# Editing a minibinder against Clostridium DprA

A tyrosine in a surface loop, with prolines and lysines nearby, marks this site on the DNA-protecting protein DprA from Clostridium. A 79-residue minibinder faces it mainly through helices 2 and 3. All structures and binding effects described here are computed rather than measured, and may be mistaken.

Target sequence, possibly a single domain: MVDLFKLWIITTEVSNNMKKYIYDEYHDFDTLRKMVINDNMTLLPKKIVEKFQKSYIKIEELAVEECKSIKDIHICTIYDIDYPISLLQYEDAPFGIFYKGGISTVNEKKNISIVGSRKCTRYGIDVTNSMVEQLSPYEINIVSGMAKGIDSVAHRAAIKNNINTIAVLGSGIDVIYPKENYRLYHEILDNGGCIISEFPLGTPPLSRNFPMRNRIISGMCELLVVTEGGEKSGTLITVGAALEQGKNIIVVPGSIFSSESKGTNKLIKDGAYVYTDIEDVLNLLNISRVSIDNKNITTVKSKLEERIYQVIDDNPIHIDKIIKLVDVDINRLYKLLFELQVKEEILCLSGNFYVRINK

Starting binder: GEEMMRKLKEFMGADTVDEAHYFMEVVGKWLKNKGEYDVELAVELVVFSSAYLNPDYDEDEEEEIKDLLREWFEEFGKQ

Predicted starting complex, target first:
Amino acid sequence: MVDLFKLWIITTEVSNNMKKYIYDEYHDFDTLRKMVINDNMTLLPKKIVEKFQKSYIKIEELAVEECKSIKDIHICTIYDIDYPISLLQYEDAPFGIFYKGGISTVNEKKNISIVGSRKCTRYGIDVTNSMVEQLSPYEINIVSGMAKGIDSVAHRAAIKNNINTIAVLGSGIDVIYPKENYRLYHEILDNGGCIISEFPLGTPPLSRNFPMRNRIISGMCELLVVTEGGEKSGTLITVGAALEQGKNIIVVPGSIFSSESKGTNKLIKDGAYVYTDIEDVLNLLNISRVSIDNKNITTVKSKLEERIYQVIDDNPIHIDKIIKLVDVDINRLYKLLFELQVKEEILCLSGNFYVRINK
Amino acid sequence: GEEMMRKLKEFMGADTVDEAHYFMEVVGKWLKNKGEYDVELAVELVVFSSAYLNPDYDEDEEEEIKDLLREWFEEFGKQ
Repeated sequence: MVDLFKLWIITTEVSNNMKKYIYDEYHDFDTLRKMVINDNMTLLPKKIVEKFQKSYIKIEELAVEECKSIKDIHICTIYDIDYPISLLQYEDAPFGIFYKGGISTVNEKKNISIVGSRKCTRYGIDVTNSMVEQLSPYEINIVSGMAKGIDSVAHRAAIKNNINTIAVLGSGIDVIYPKENYRLYHEILDNGGCIISEFPLGTPPLSRNFPMRNRIISGMCELLVVTEGGEKSGTLITVGAALEQGKNIIVVPGSIFSSESKGTNKLIKDGAYVYTDIEDVLNLLNISRVSIDNKNITTVKSKLEERIYQVIDDNPIHIDKIIKLVDVDINRLYKLLFELQVKEEILCLSGNFYVRINK
Repeated sequence: GEEMMRKLKEFMGADTVDEAHYFMEVVGKWLKNKGEYDVELAVELVVFSSAYLNPDYDEDEEEEIKDLLREWFEEFGKQ
């Protein structure tokens, strides 16, 4: 049986701080019921009491129907071991979430959120499929919002490549939206994935929900990938949340003539990382490629690799300074820096800084 | 009718009439379950969500669409 205390608190439309306070102060369902419903002998503000009284009716209804309609729905609060750890660092962390499916990998694997335009192009589809396919050798989850377009492409690509995927909904977990993603919703679950929602059961996918939902998509990830987005795209709201959260953002460049690349190209102008090859993603995740025979640690460097290695020391150095010191084009420099990282001789820090690994 | 649902489908950015109908039903049922069923509130929720969800949202159609939604939600409320 679902925990009625957690269910009542999470369902009630109060702030996350208030949910935490109620959980900590009352400890169990019967105590809260006594103070709010039966005796009404609480120091809580009247508006708060009224919200708990209103939701209590629904909680009683769900308790009667639990074995019929909410069988596979679980609740996870900030106090539960399976709660997405990355969310805990934010003041607006959801106190609790509803989930279906396998949540344990959320804290065990690196999370990559992939978002983009609902009206995606063939280019956006192809880049998303290619990127996700190349990530299959690594221990990662693909996180997205199950919206039309790029979100759906990312989820399907993850499933096709046996990569775990997590959908974060802007509706109640029992409200599948858009309706054409009914099959995708169930395919995610059937392949060991997870569906997450902060919203009470039955909540429609209202426009005001999506900014709230997007903070969870960005907050769960180590890296946010934006494949396409127009100038006024709702995808840019997710980017805003990620920037406030201090997340790395990598963007797929597009044609200046594509309306679906105007937002993403602007992000590049504003300093976002640029996707040109899967190595750009791996570097930002600090994932080493599987090296053939790395135990024999080759010290054989090309003359160019040696020059690059010599300009990197114990103090982080920005790539722009490396470029000035080494006469090599930027694409070749990135490749050589990645090879030095695979050899475990240097480390890439955020913001394109590089430092030697001290052995 | 069918023409009304086609116009609503296009305004909402839905791929099918069934999808548009489903969204409207979810909104209506949710408001009834909260004891807050108000036709104008239902209309506004659908319009605001359409502006967010439909990349081809057309503000010039809003008033006609609101009239269609009002008729639909008035009938839904009788159920």

Each mutant carries edits to the binder and is compared with the baseline, the best design so far.

## F23M and K34S

With F23M and K34S, both in helix 2, the modelled interface deteriorates. In the baseline, F23 rests against target Y177 and P205, while K34 forms a salt bridge with target E13. Serine cannot supply that charge, but the mutant has no reliable bound model, so the cause remains open.

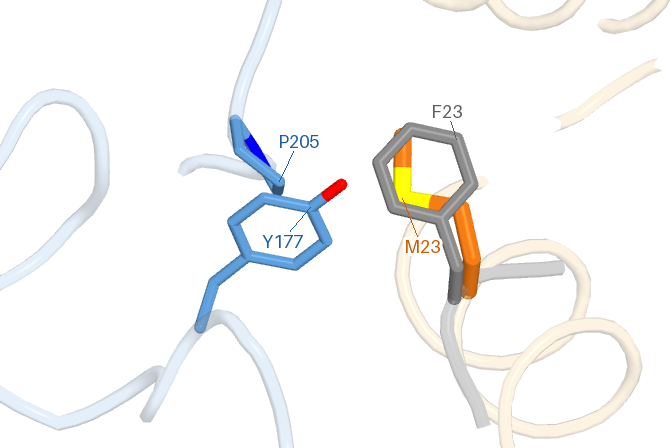
F23M beside target Y177 and P205, with the old side chain gray, the new one orange and target residues blue. Here and below, any dashes link polar atoms that lie close in one sampled model; some don't hold up in repeat predictions, and the text doesn't count them.

## G13S, E36Y and Y52F

G13S, E36Y and Y52F are together predicted to be damaging. Beforehand, the G13 backbone hydrogen-bonds to target K148, loop residue E36 pairs with target K54, and Y52 in helix 3 lies against target S207, F210 and I237. The mutant cannot be placed with confidence, so losing the E36 charge is only one possible explanation.

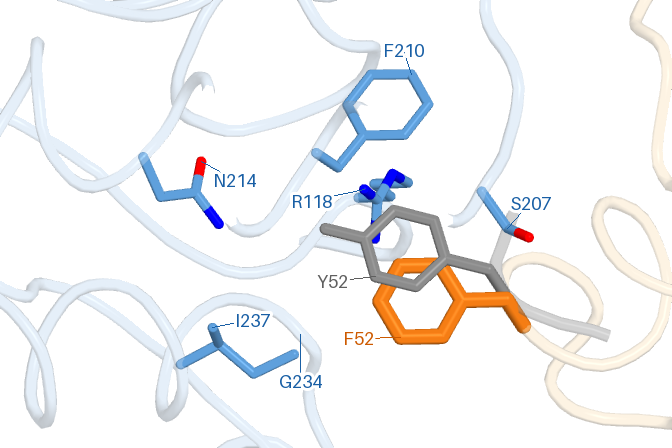
Y52F, overlaid on the baseline pose, near target S207, F210 and I237.

## M12L and F48E

The modelled interface improves greatly with M12L and F48E, and both enter the baseline. F48 in helix 3 only grazes target S207, whereas E48 makes a backbone hydrogen bond to it and a salt bridge with target R208. Position 12 has no lasting contact in either form. Charge pairing plausibly explains the gain, although neither edit is tested alone.

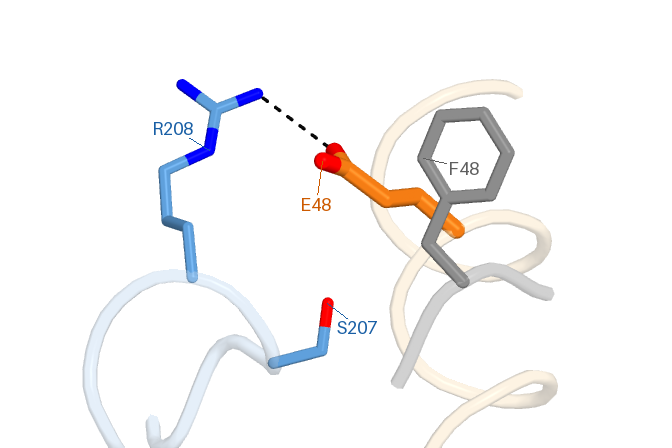
F48E with target S207 and R208.

## D58N, E63D and D67E

Combining D58N, E63D and D67E is predicted to be advantageous, and all three are kept. These positions, in helix 4 and the preceding loop, make no stable target contact before or after. Elsewhere, binder P55 regains packing against target K119, while binder E19 loses its salt bridge with target K148. These mixed shifts do not explain the gain.

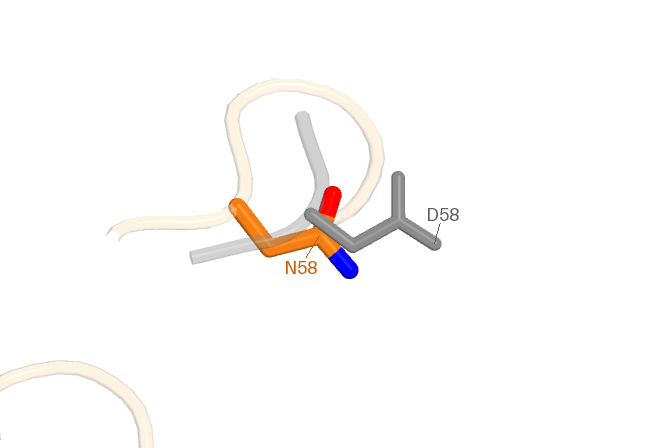
D58N, with the old binder overlaid on the new pose and no target residue close enough to draw.

## A14I, W30M and L53W

After A14I, W30M and L53W, the modelled interface deteriorates sharply. W30 in helix 2 spans target T203, P204 and L206, of which M30 retains only P204. W53 extends its packing from target F210 to Y177 and P205, and I14 merely brushes target Y177. Meanwhile, binder P55 and D56 lose hold of target K119. Reduced coverage at position 30 or crowding at 53 may outweigh the added contacts.

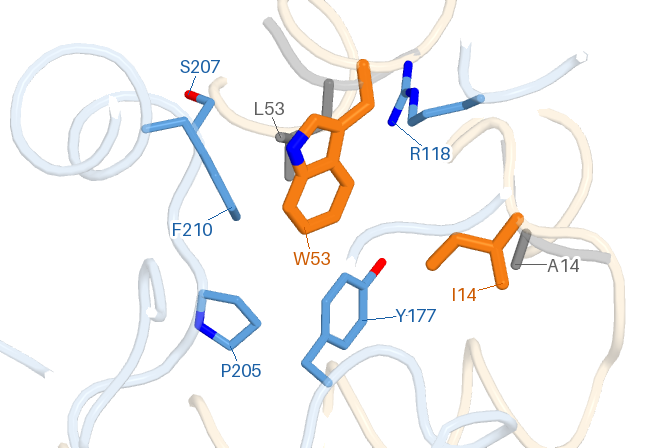
L53W and A14I near target Y177, P205 and F210, with the old binder overlaid on the new pose.

## F11Y and E61K

F11Y and E61K improve the modelled interface and are carried forward. Neither position, in helix 1 and a loop respectively, steadily touches the target in either design. Binder L53 gains packing against target P205, and binder E19 no longer sits near the like charge of target E180, suggesting an indirect benefit.

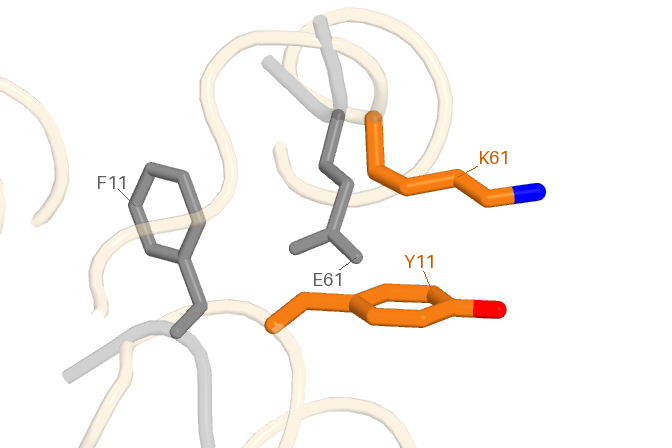
F11Y and E61K, with no target residue near enough to show.

## E19S, E48Y and S49D

The mutant carrying E19S, E48Y and S49D is predicted to be severely damaged in binding, and yields no dependable pose. In the baseline, E19 lies against target Y177 and P178, and E48 now only skims target S207. S49 touches target L206 and hydrogen-bonds to the S207 backbone. Aspartate may fit that close approach poorly, while serine at 19 probably sacrifices packing.

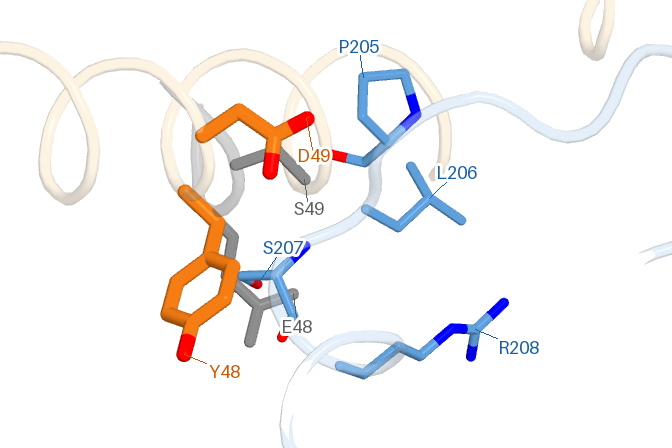
S49D and E48Y, overlaid on the baseline pose, beside target P205, L206, S207 and R208.

## E19R and F23Y

Pairing E19R with F23Y makes the modelled interface much worse. R19 trades packing against target Y177 and P178 for a hydrogen bond to Y177 and a salt bridge with E180, but approaches the target's positive K148. Y23 keeps the phenylalanine's contacts and adds a hydrogen bond to the target P205 backbone. Charge repulsion or burial of a hydroxyl may cost more than the new bonds return.

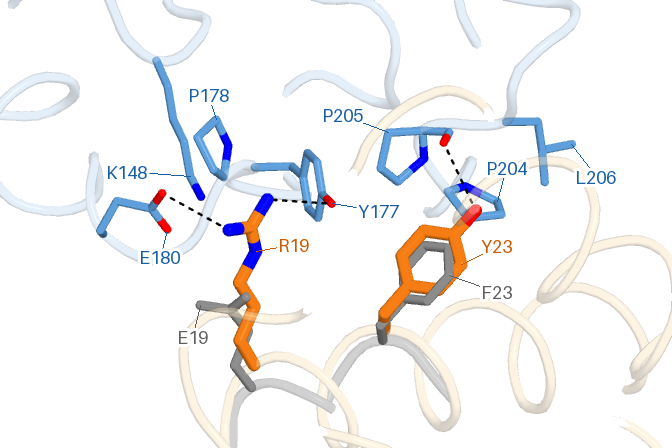
E19R and F23Y among target K148, Y177, E180 and P205.

## D18E and F23Q

D18E with F23Q is predicted to be strongly damaging. Position 18 makes no persistent contact with either side chain, but Q23 loses the packing of F23 against target Y177 and P205. The likeliest reading is that a polar amide suits these rings poorly.

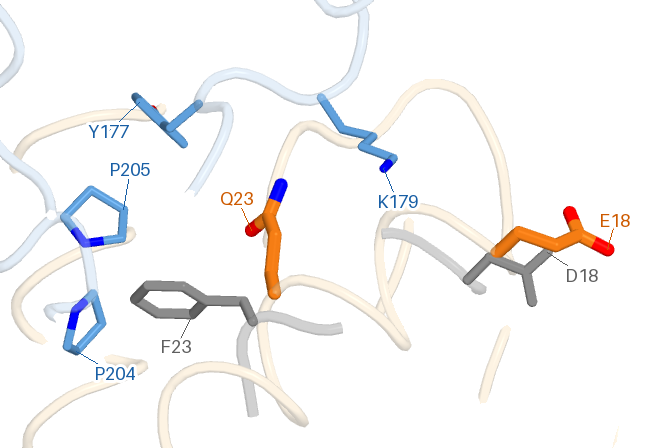
F23Q and D18E with target Y177, K179, P204 and P205.

## D15H and E19Q

A large deterioration of the modelled interface follows D15H and E19Q. In the baseline, loop residue D15 forms a salt bridge with target K148, and E19 rests on target Y177 and P178. Removing two acids near a lysine may weaken attraction, though the mutant's placement is too uncertain to tell.

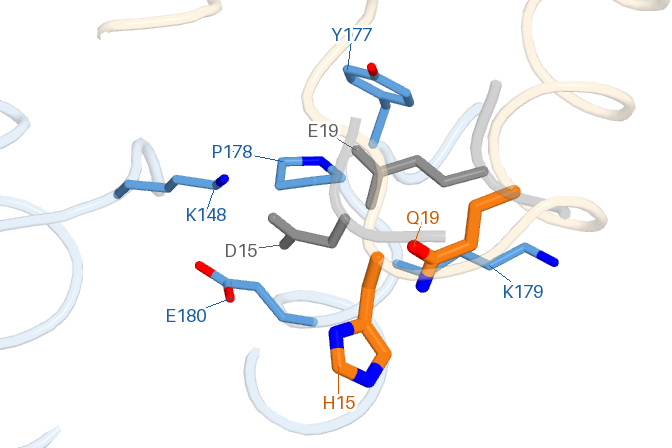
E19Q and D15H, overlaid on the baseline pose, near target K148, Y177, P178 and E180.

## Y52F and L53Q

The helix 3 edits Y52F and L53Q are predicted to be highly damaging. F52 still meets target S207 and F210 but lacks the backbone hydrogen bond to target R118. Q53 exchanges leucine's packing against target Y177, P205 and F210 for a hydrogen bond to the P205 backbone, probably poor compensation on so nonpolar a surface.

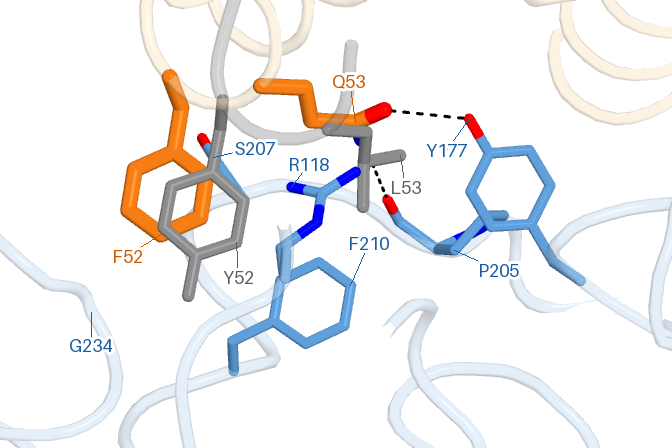
L53Q and Y52F with target R118, Y177, P205 and F210.

## F23M and E59P

With F23M and E59P, the modelled interface improves, and both join the baseline. M23 preserves packing against target Y177 and P205, while loop position 59 remains without stable contact. Binder E19 recovers its salt bridge with target K148, and binder Y22 and S49 hydrogen-bond to the backbones of target I176 and P205, respectively. The earlier setback with F23M may therefore reflect K34S or the different background.

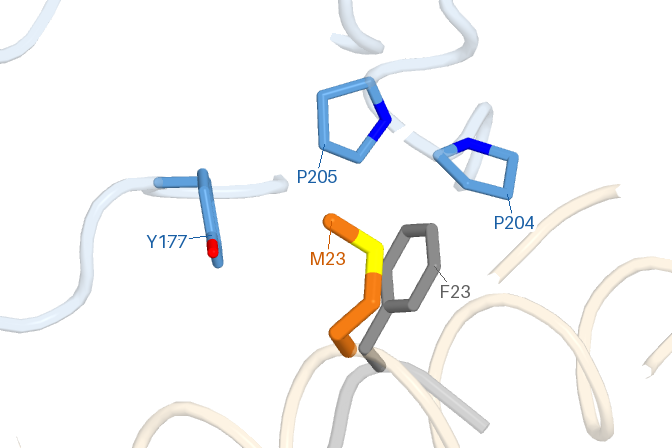
F23M against target Y177, P204 and P205.

## E44M, E48R and N54Q

E44M, E48R and N54Q cause the modelled interface to deteriorate markedly. Position 44 stays out of steady contact, and 48 still only grazes target S207. Loop residue N54 hydrogen-bonds to target K148 and Y177, but the longer Q54 keeps only Y177. Binder D15 and E19 also lose their salt bridges with K148, suggesting a disrupted network around that lysine.

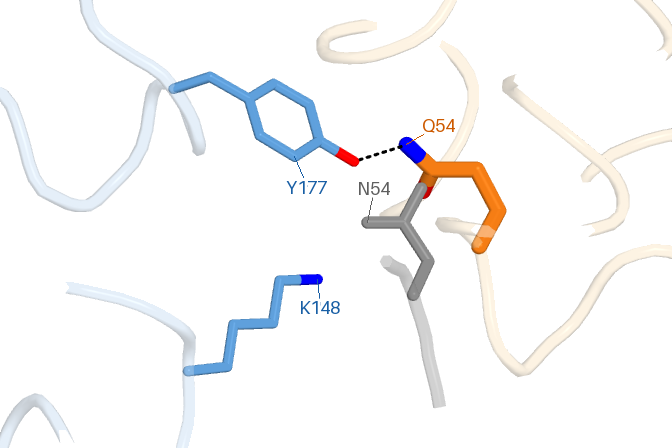
N54Q beside target K148 and Y177.

## Y22S and V26L

In helix 2, Y22S and V26L are predicted to be very damaging. Y22 covers target V175 and hydrogen-bonds to the I176 backbone, whereas S22 only touches target Y177. L26 keeps valine's contacts with target V175 and P204. Losing the tyrosine is a likely cause, though leucine's extra bulk could contribute.

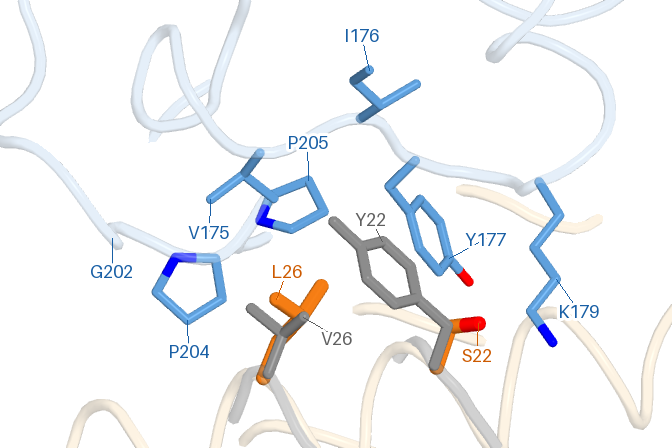
V26L and Y22S near target V175, I176, Y177 and P204.

## G13R and D15Q

The modelled interface deteriorates steeply with the loop edits G13R and D15Q. G13 lightly touches target K148, while R13 finds no stable partner. Q15 hydrogen-bonds to target E180, easing a like-charge encounter, but binder positions 15 and 19 both lose their salt bridges with target K148. That attraction appears to matter more than the relieved repulsion.

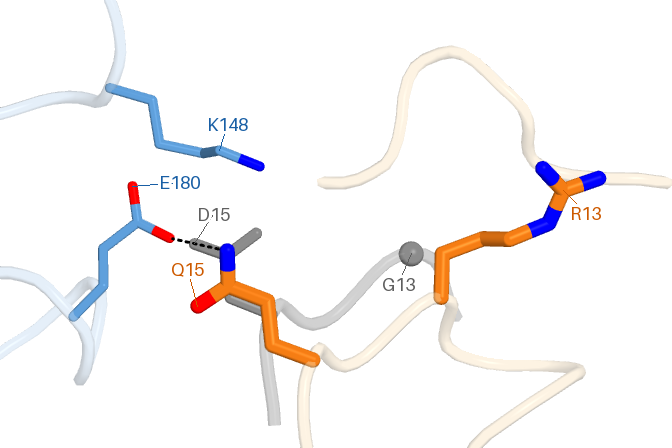
D15Q and G13R with target K148 and E180.

## The resulting design

The best design is the baseline reached with F23M and E59P, which also carries F11Y, M12L, F48E, D58N, E61K, E63D and D67E. Its interface is confidently modelled and predicted to be far better than the starting one.

Final binder: GEEMMRKLKEYLGADTVDEAHYMMEVVGKWLKNKGEYDVELAVELVVESSAYLNPDYNPDKEDEIKELLREWFEEFGKQ

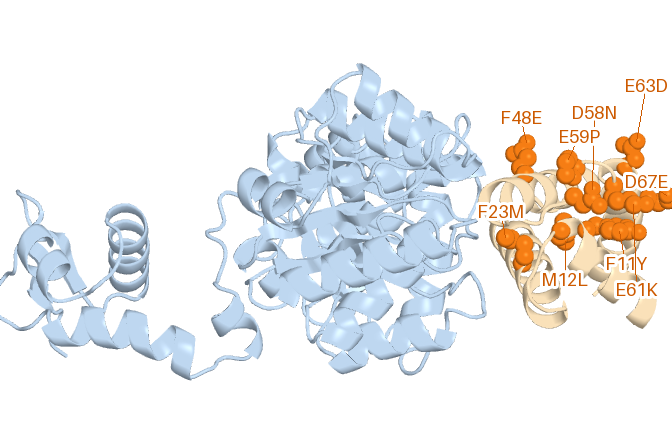
The whole final complex, with the target pale blue, the binder pale orange and side chains that differ from the start as orange spheres.

## What the predictions favor

The predictions favor nonpolar coverage of target V175, Y177, P204, P205, L206 and F210. The binder supplies it through methionine or phenylalanine at 23, valines at 26 and 27, W30, L45 and L53, flanked by Y22 and Y52. Its small S49 hydrogen-bonds to the target backbone.

Around this core, the models prefer complementary polar groups: binder D15, E19 and N54 at target K148, and binder K34, E36 and D56 opposite target E13, K54 and K119, respectively. Glutamate at 48 accompanies the largest gain, although its salt bridge does not persist.

Because the edits come in groups, rules for single positions remain inferences. The predictions argue against glutamine at 23 or 53, shrinking the aromatics at 22 or 30, enlarging 49, 53 or 54, and removing the acids near target K148, even when the replacement adds a hydrogen bond.